Student: What surface does this minibinder cover on bacterial 3-deoxy-D-manno-octulosonate 8-phosphate phosphatase?

The target is: MSLRVKNPQVEEKLKDIKLVIFDVDGVMTDGSAYFSDEGLAMKAFSMRDGFGFVMGKAAGLDFAVITGNVVELLKRRLEKFKIDRIKGGHFRKTGYFQEILDETGFSPEQTVYIGDDLFDIPVLRSVGVSMAPSDAHEEVLAMVDVVIETPGGHGVIREAVEAIVKAKGLWEDVLLRIEGDEAGGL

The 67-residue starting binder is: HKSIEELILEKEEEEFLEEIQKFRNILEKLYGKNSPRFKKALKGLKKFRRYMAKLWFGPLYEKYAEN

Here is the predicted structure of the unmutated complex.
Amino acid sequence: MSLRVKNPQVEEKLKDIKLVIFDVDGVMTDGSAYFSDEGLAMKAFSMRDGFGFVMGKAAGLDFAVITGNVVELLKRRLEKFKIDRIKGGHFRKTGYFQEILDETGFSPEQTVYIGDDLFDIPVLRSVGVSMAPSDAHEEVLAMVDVVIETPGGHGVIREAVEAIVKAKGLWEDVLLRIEGDEAGGL
Amino acid sequence: HKSIEELILEKEEEEFLEEIQKFRNILEKLYGKNSPRFKKALKGLKKFRRYMAKLWFGPLYEKYAEN
């Protein structure tokens, strides 16, 4: 696990986390999009984050997305992991963050936000533990609680989830579910 | 000449195999390579591999669920 922890209280704060919120472009992806003559054709998503979603849910974590662009291919990918709280379409991410808190009933202290760019900073300031991938904007890297030593699109959410699960002392429980006959029940 | 779609799929396959190997290595370290508990854990990992392949690859999951 490759994390750079900038705040000594992070390990204790991670124990209280119930919700992981993330941006898509530059976090779940490397920021690339692939276009055809008919417009946006493809985005590449990291398979490592798929394992993160399954493991996180097994440990009792919920997930939500705040993105600048809500597209159908994103919704279809996340649906397979039962992640349906997807907000976006406008500049101000703080409104979407508040909507997610209102819908879930969680406090800001129970949330992690993973962001990579200047537009993420207001939400990053508001959460219990802020995180960024290693290739985030320099101003984001300077202000977050945790730098994940993995670039966007290479399993950033997976690394965040592992850190949370380990801090909660639930890592062995998740491993036991992988070992047992309940693989489909994760 | 590979298409961009083929390159993306190859990356996803590589990541999938790496993640399964990561779990195998963790279980081996935890239980010991020759232990009965590790052998049981490998059966569970095979079921988990199949489950993840179905979730991520959908119709193509047969290619990634095997061995």
């Amino acid at each position: 696990m490759s994390l750079r922890v900038k705040n000594p209280q992070v390990e204790e704060k991670l124990k209280d986390i119930k919700l992981v919120i993330f941006d898509v472009d530059g976090v779940m992806t490397d920021g690339s999009a692939y276009f055809s003559d008919e417009g946006l054709a493809m985005k590449a998503f990291s398979m490592r984050d798929g394992f993160g979603f399954v493991m996180g849910k097994a440990a009792g974590l919920d997930f939500a997305v705040i993105t600048g662009n809500v597209v159908e291919l994103l919704k279809r990918r996340l649906e397979k992991f039962k992640i349906d709280r997807i907000k976006g379409g406008h500049f101000r991410k703080t409104g979407y963050f508040q909507e997610i808190l209102d819908e879930t009933g969680f406090s800001p202290e129970q949330t992690v936000y993973i962001g990579d760019d200047l537009f993420d900073i207001p939400v990053l300031r508001s959460v219990g533990v802020s995180m960024a991938p290693s290739d985030a904007h320099e101003e984001v890297l300077a202000m977050v609680d945790v730098v994940i030593e993995t670039p966007g699109g290479h399993g950033v959410i997976r690394e965040a989830v592992e850190a949370i699960v380990k801090a909660k002392g639930l890592w062995e429980d998740v491993l036991l579910r992988i070992e047992g006959d309940e693989a489909g029940g994760l | 000449h590979k298409s961009i779609e083929e390159l993306i799929l190859e990356k996803e396959e590589e990541e999938f195999l790496e993640e399964i190997q990561k779990f195998r290595n963790i279980l081996e370290k935890l239980y010991g390579k020759n232990s009965p508990r590790f052998k049981k854990a490998l059966k569970g990992l095979k079921k988990f591999r199949r489950y993840m392949a179905k979730l991520w690859f959908g119709p193509l999951y047969e290619k990634y669920a095997e061995n």

Tutor: Its two helices cover a hydrophobic patch around target M47, F51, V54 and I178, bordered by charged R48, R158 and E179. All structures and binding effects here are computed, and none has been tested experimentally. Each step is compared with the working design, the best so far.

Student: What comes of Y to R at position 51 with L to F at position 55?

Tutor: The pair is computed to be strongly unfavorable. On the second helix, binder Y51 rests against target V54, A183 and G184, and binder L55 against target F81. The variant has no reliable placement. Added charge or bulk may suit this nonpolar area poorly.

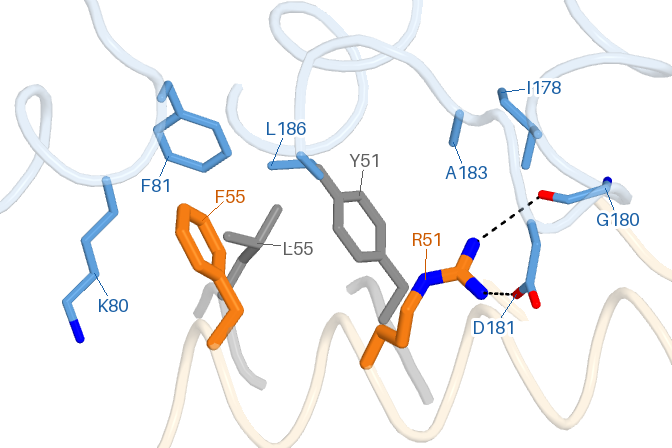
Y to R at position 51 and L to F at position 55 near target K80, F81 and A183, with old side chains gray, new ones orange and target residues blue. In every panel, a dashed line is a polar contact in that particular model; only those that persist from model to model count as bonds in the text.

Student: And E to S at position 12?

Tutor: That is computed to be unfavorable. Binder E12, on the first helix, only grazes target F45, M47 and R77. With serine the pose becomes uncertain, which such faint contacts do not explain.

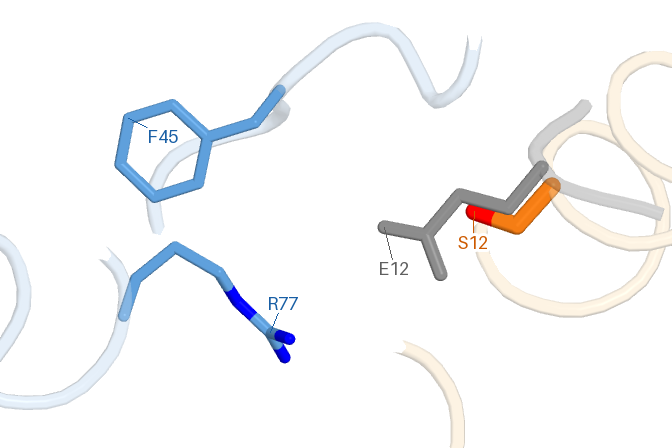
E to S at position 12, beside target F45 and R77.

Student: What about F to N at position 16 with K to E at position 22?

Tutor: Together they are computed to be highly unfavorable. Binder F16 lies against target M47 and F51, while binder K22 pairs with target E162 but sits near the like-charged R158. No dependable pose emerges, perhaps because hydrophobic cover or that salt bridge is lost.

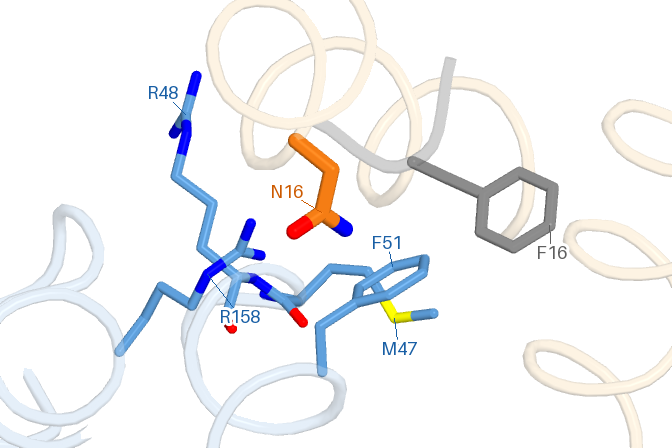
F to N at position 16, overlaid on the earlier pose, near target M47 and F51.

Student: Take F to L at position 16, L to W at position 45 and M to L at position 52.

Tutor: This step is computed to be very unfavorable. Binder M52 nestles among target M47, G50, F51 and V54, sharing that patch with binder F16, while binder L45 just brushes target I178. Reshaping all three may spoil the fit, but the new arrangement is too uncertain to tell.

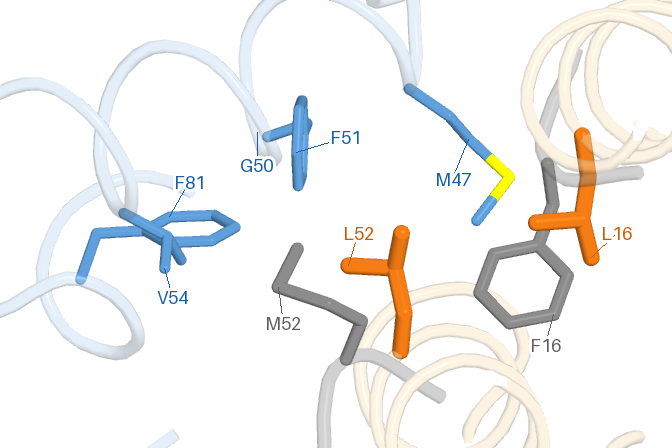
M to L at position 52 and F to L at position 16, near target M47, F51 and V54.

Student: How do K to N at position 11 and Y to G at position 31 fare?

Tutor: They are computed to be unfavorable, with no clear pose. Binder K11 hardly reaches the target, but binder Y31 leans on target E179 and hydrogen-bonds to it. Glycine removes that side chain and may loosen the helix.

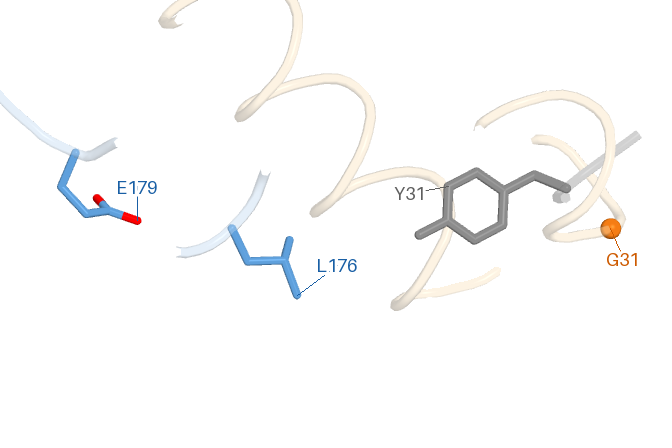
Y to G at position 31, near target L176 and E179.

Student: And E to Q at position 12 with F to L at position 23?

Tutor: This combination is computed to be strongly favorable, and both substitutions enter the working design. Where glutamate made only glancing contact, binder Q12 hydrogen-bonds to the backbone of target F45 and meets target M47. Its amide can donate a hydrogen bond, which a carboxylate cannot. Binder L23 keeps the ring's contacts with target M55 and I178 but gives up F51 and L175. The new bond is a plausible cause, though neither substitution is isolated.

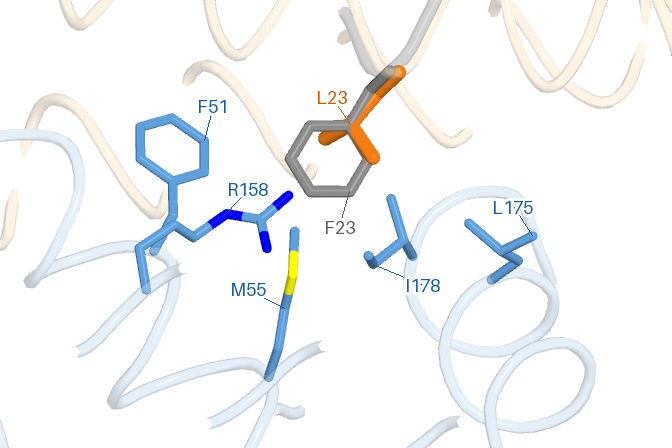
F to L at position 23, among target F51, M55, L175 and I178.

Student: What of E to R at position 19, A to S at position 41 and K to R at position 47?

Tutor: The set is computed to be markedly unfavorable and cannot be placed reliably. Binder E19 forms salt bridges with target R48 and R158, so arginine there probably brings repulsion. Binder A41 touches target E179, and binder K47 by now lacks a steady partner.

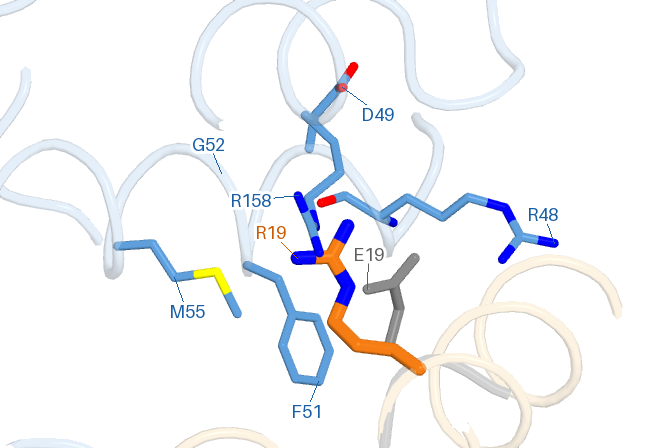
E to R at position 19, overlaid on the earlier pose, near target R48 and R158.

Student: Consider F to M at position 48 with Y to Q at position 51.

Tutor: By a wide margin, that is computed to be unfavorable. Binder F48 spans target F51, V54, I178 and L186, and binder Y51 also covers target V54 and L186. The variant's pose is unresolved, possibly because two broad aromatic surfaces disappear.

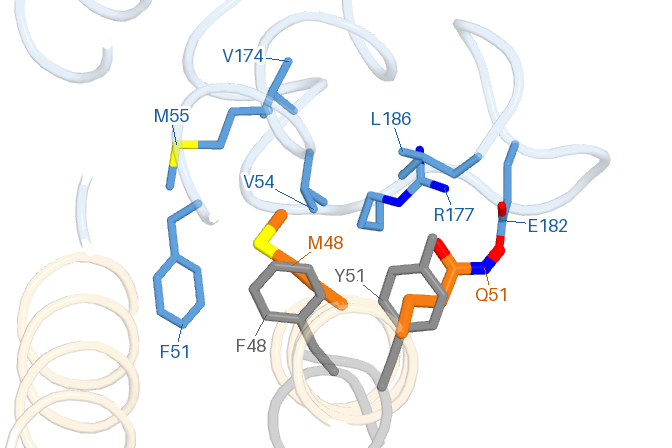
F to M at position 48 and Y to Q at position 51, near target F51, V54 and L186.

Student: What happens with F to N at position 16 and E to D at position 18?

Tutor: They are computed to be strongly unfavorable. Yet binder N16 still touches target M47 and F51, and binder D18 keeps the salt bridge to target R48. Farther off, binder I4 and E5 lose their hold on target M42. Polar asparagine may cover the patch poorly, though it never appears alone.

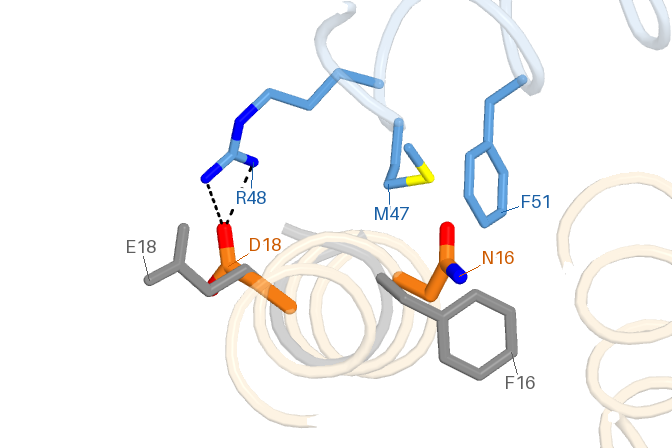
F to N at position 16 and E to D at position 18, beside target M47, R48 and F51.

Student: And E to K at position 15, K to E at position 40 and L to A at position 55?

Tutor: The result is computed to be very unfavorable, without a trustworthy pose. Binder E15 hydrogen-bonds to target S46 and the M47 backbone. Lysine cannot accept such bonds and may repel target R48. Alanine probably shortens the reach toward target F81, while binder K40 only skims target E179 and D181.

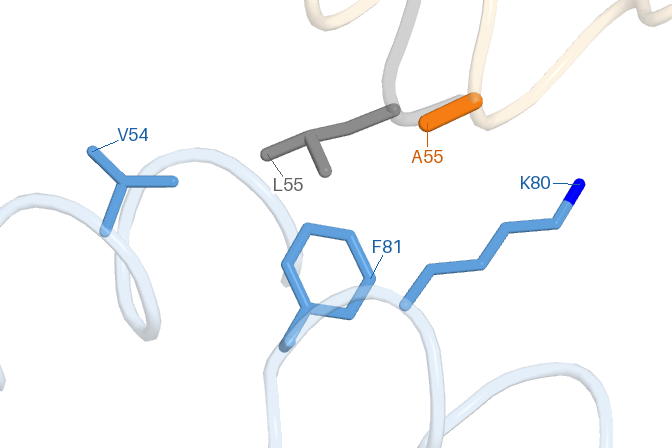
L to A at position 55, near target V54, K80 and F81.

Student: How about Q to E at position 12, E to Q at position 15 and L to V at position 23?

Tutor: These are computed to be highly unfavorable, leaving the binder's placement in doubt. Position 12 loses its hydrogen-bond donor, position 15 loses its charge beside target R48, and valine may fall short of target M55 and I178. Any of these could contribute.

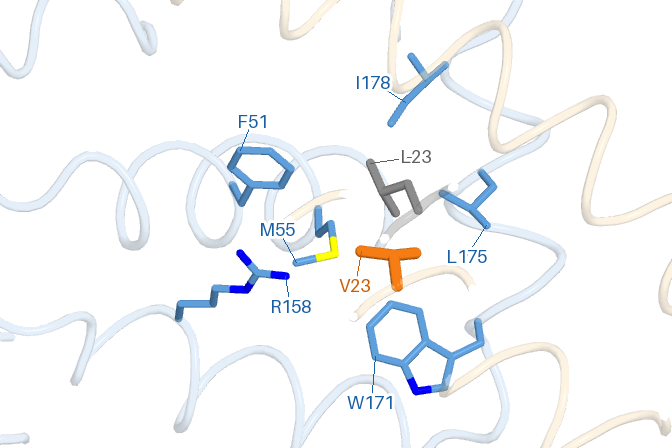
L to V at position 23, near target M55, L175 and I178.

Student: What does L to K at position 30 do?

Tutor: It is computed to be favorable and joins the working design. Leucine has no lasting contact, whereas binder K30 forms salt bridges with target E172 and E179. Matching this acidic edge likely explains the gain.

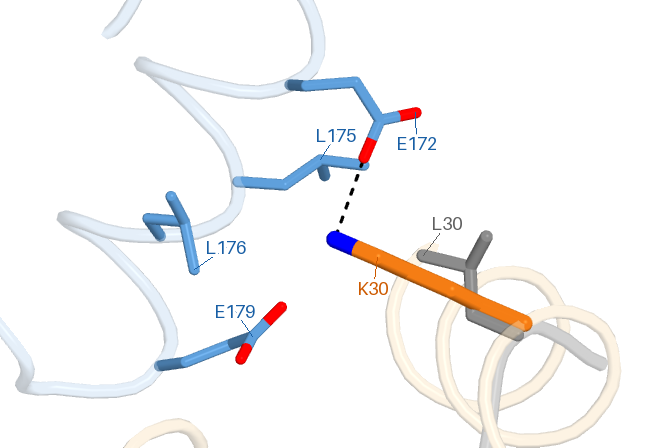
L to K at position 30, beside target E172 and E179.

Student: And E to D at position 66?

Tutor: The substitution is computed to be about neutral and is not kept. Neither side chain at this loop position steadily engages the target.

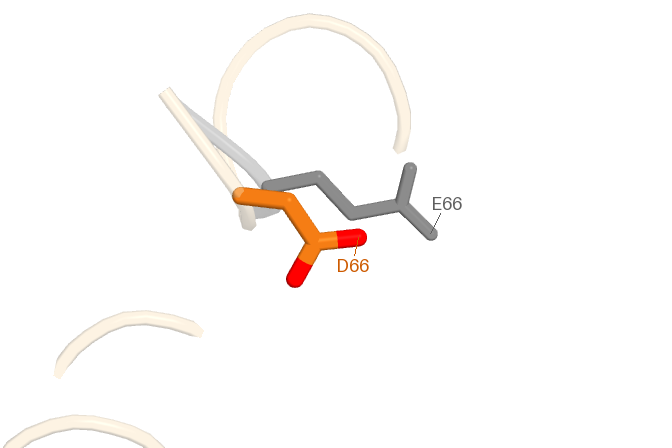
E to D at position 66, with no target residue close enough to draw.

Student: What follows from K to D at position 22 with G to I at position 44?

Tutor: That pair is computed to be strongly unfavorable. Binder D22 removes a like charge near target R48 but finds no partner. Binder I44 reaches target L175 and L186, where glycine had only faint contacts nearby. Meanwhile binder Q12, L23 and I26 lose target M47, I178 and L175 respectively, although other contacts form. The added bulk may shift the helices.

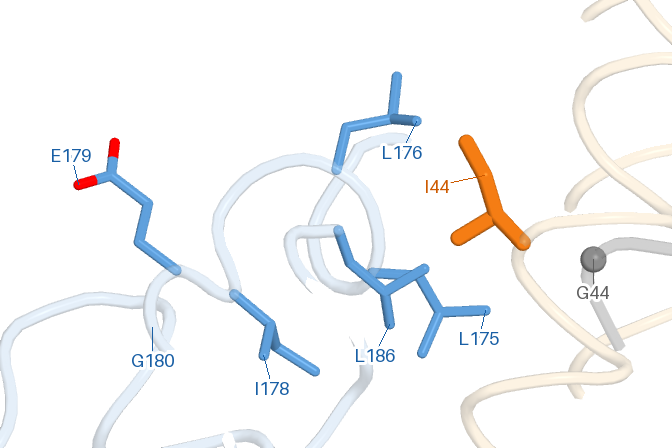
G to I at position 44, near target L175, I178 and L186.

Student: And L to E at position 7, F to L at position 16 and L to F at position 27?

Tutor: The trio is computed to be favorable and is carried forward. Binder L27 touches only target E179, whereas F27 adds target L175 and I178, plausibly improving hydrophobic cover. Binder L16 retains target M47 and F51, and position 7 has no steady contact either way. Their shares cannot be separated, but leucine at 16 is tolerated here.

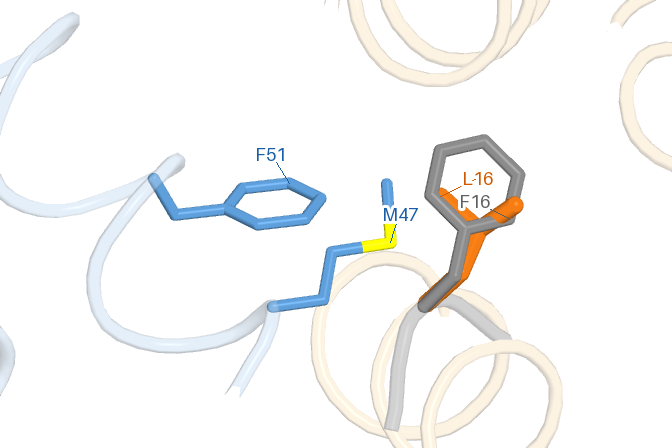
F to L at position 16, against target M47 and F51.

Student: Which design is best overall?

Tutor: The one carrying E7, Q12, L16, L23, F27 and K30, which is predicted to be far better than the start: HKSIEEEILEKQEEELLEEIQKLRNIFEKKYGKNSPRFKKALKGLKKFRRYMAKLWFGPLYEKYAEN

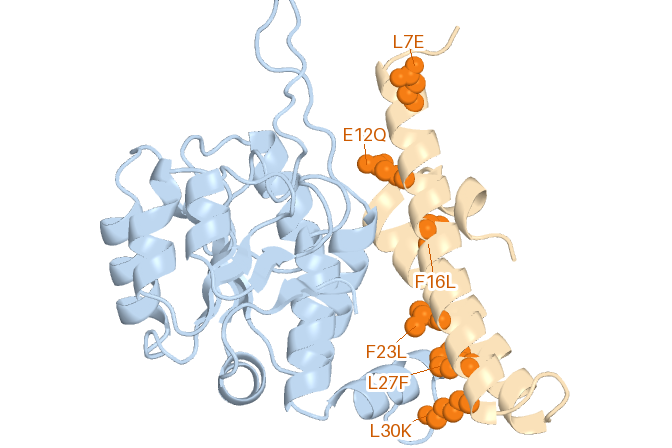
The final complex, with the target pale blue, the binder pale orange and side chains that differ from the start as orange spheres.

Student: So what does this target want from a binder?

Tutor: The predictions favor hydrophobic side chains at binder positions 16, 23, 27, 48, 52, 55 and 56, covering target M47, F51, V54, M55, F81 and I178. Around them, they favor binder Q12 and E15 for hydrogen bonds to the target backbone, acids at 18 and 19 facing the target's arginines, and binder K30 and Y31 along its acidic edge.

They disfavor serine at 12. On the weaker evidence of combined substitutions, they also disfavor positive charge at 15 or 19, asparagine at 16, bulk at 44, and losing the rings at 31, 48 and 51.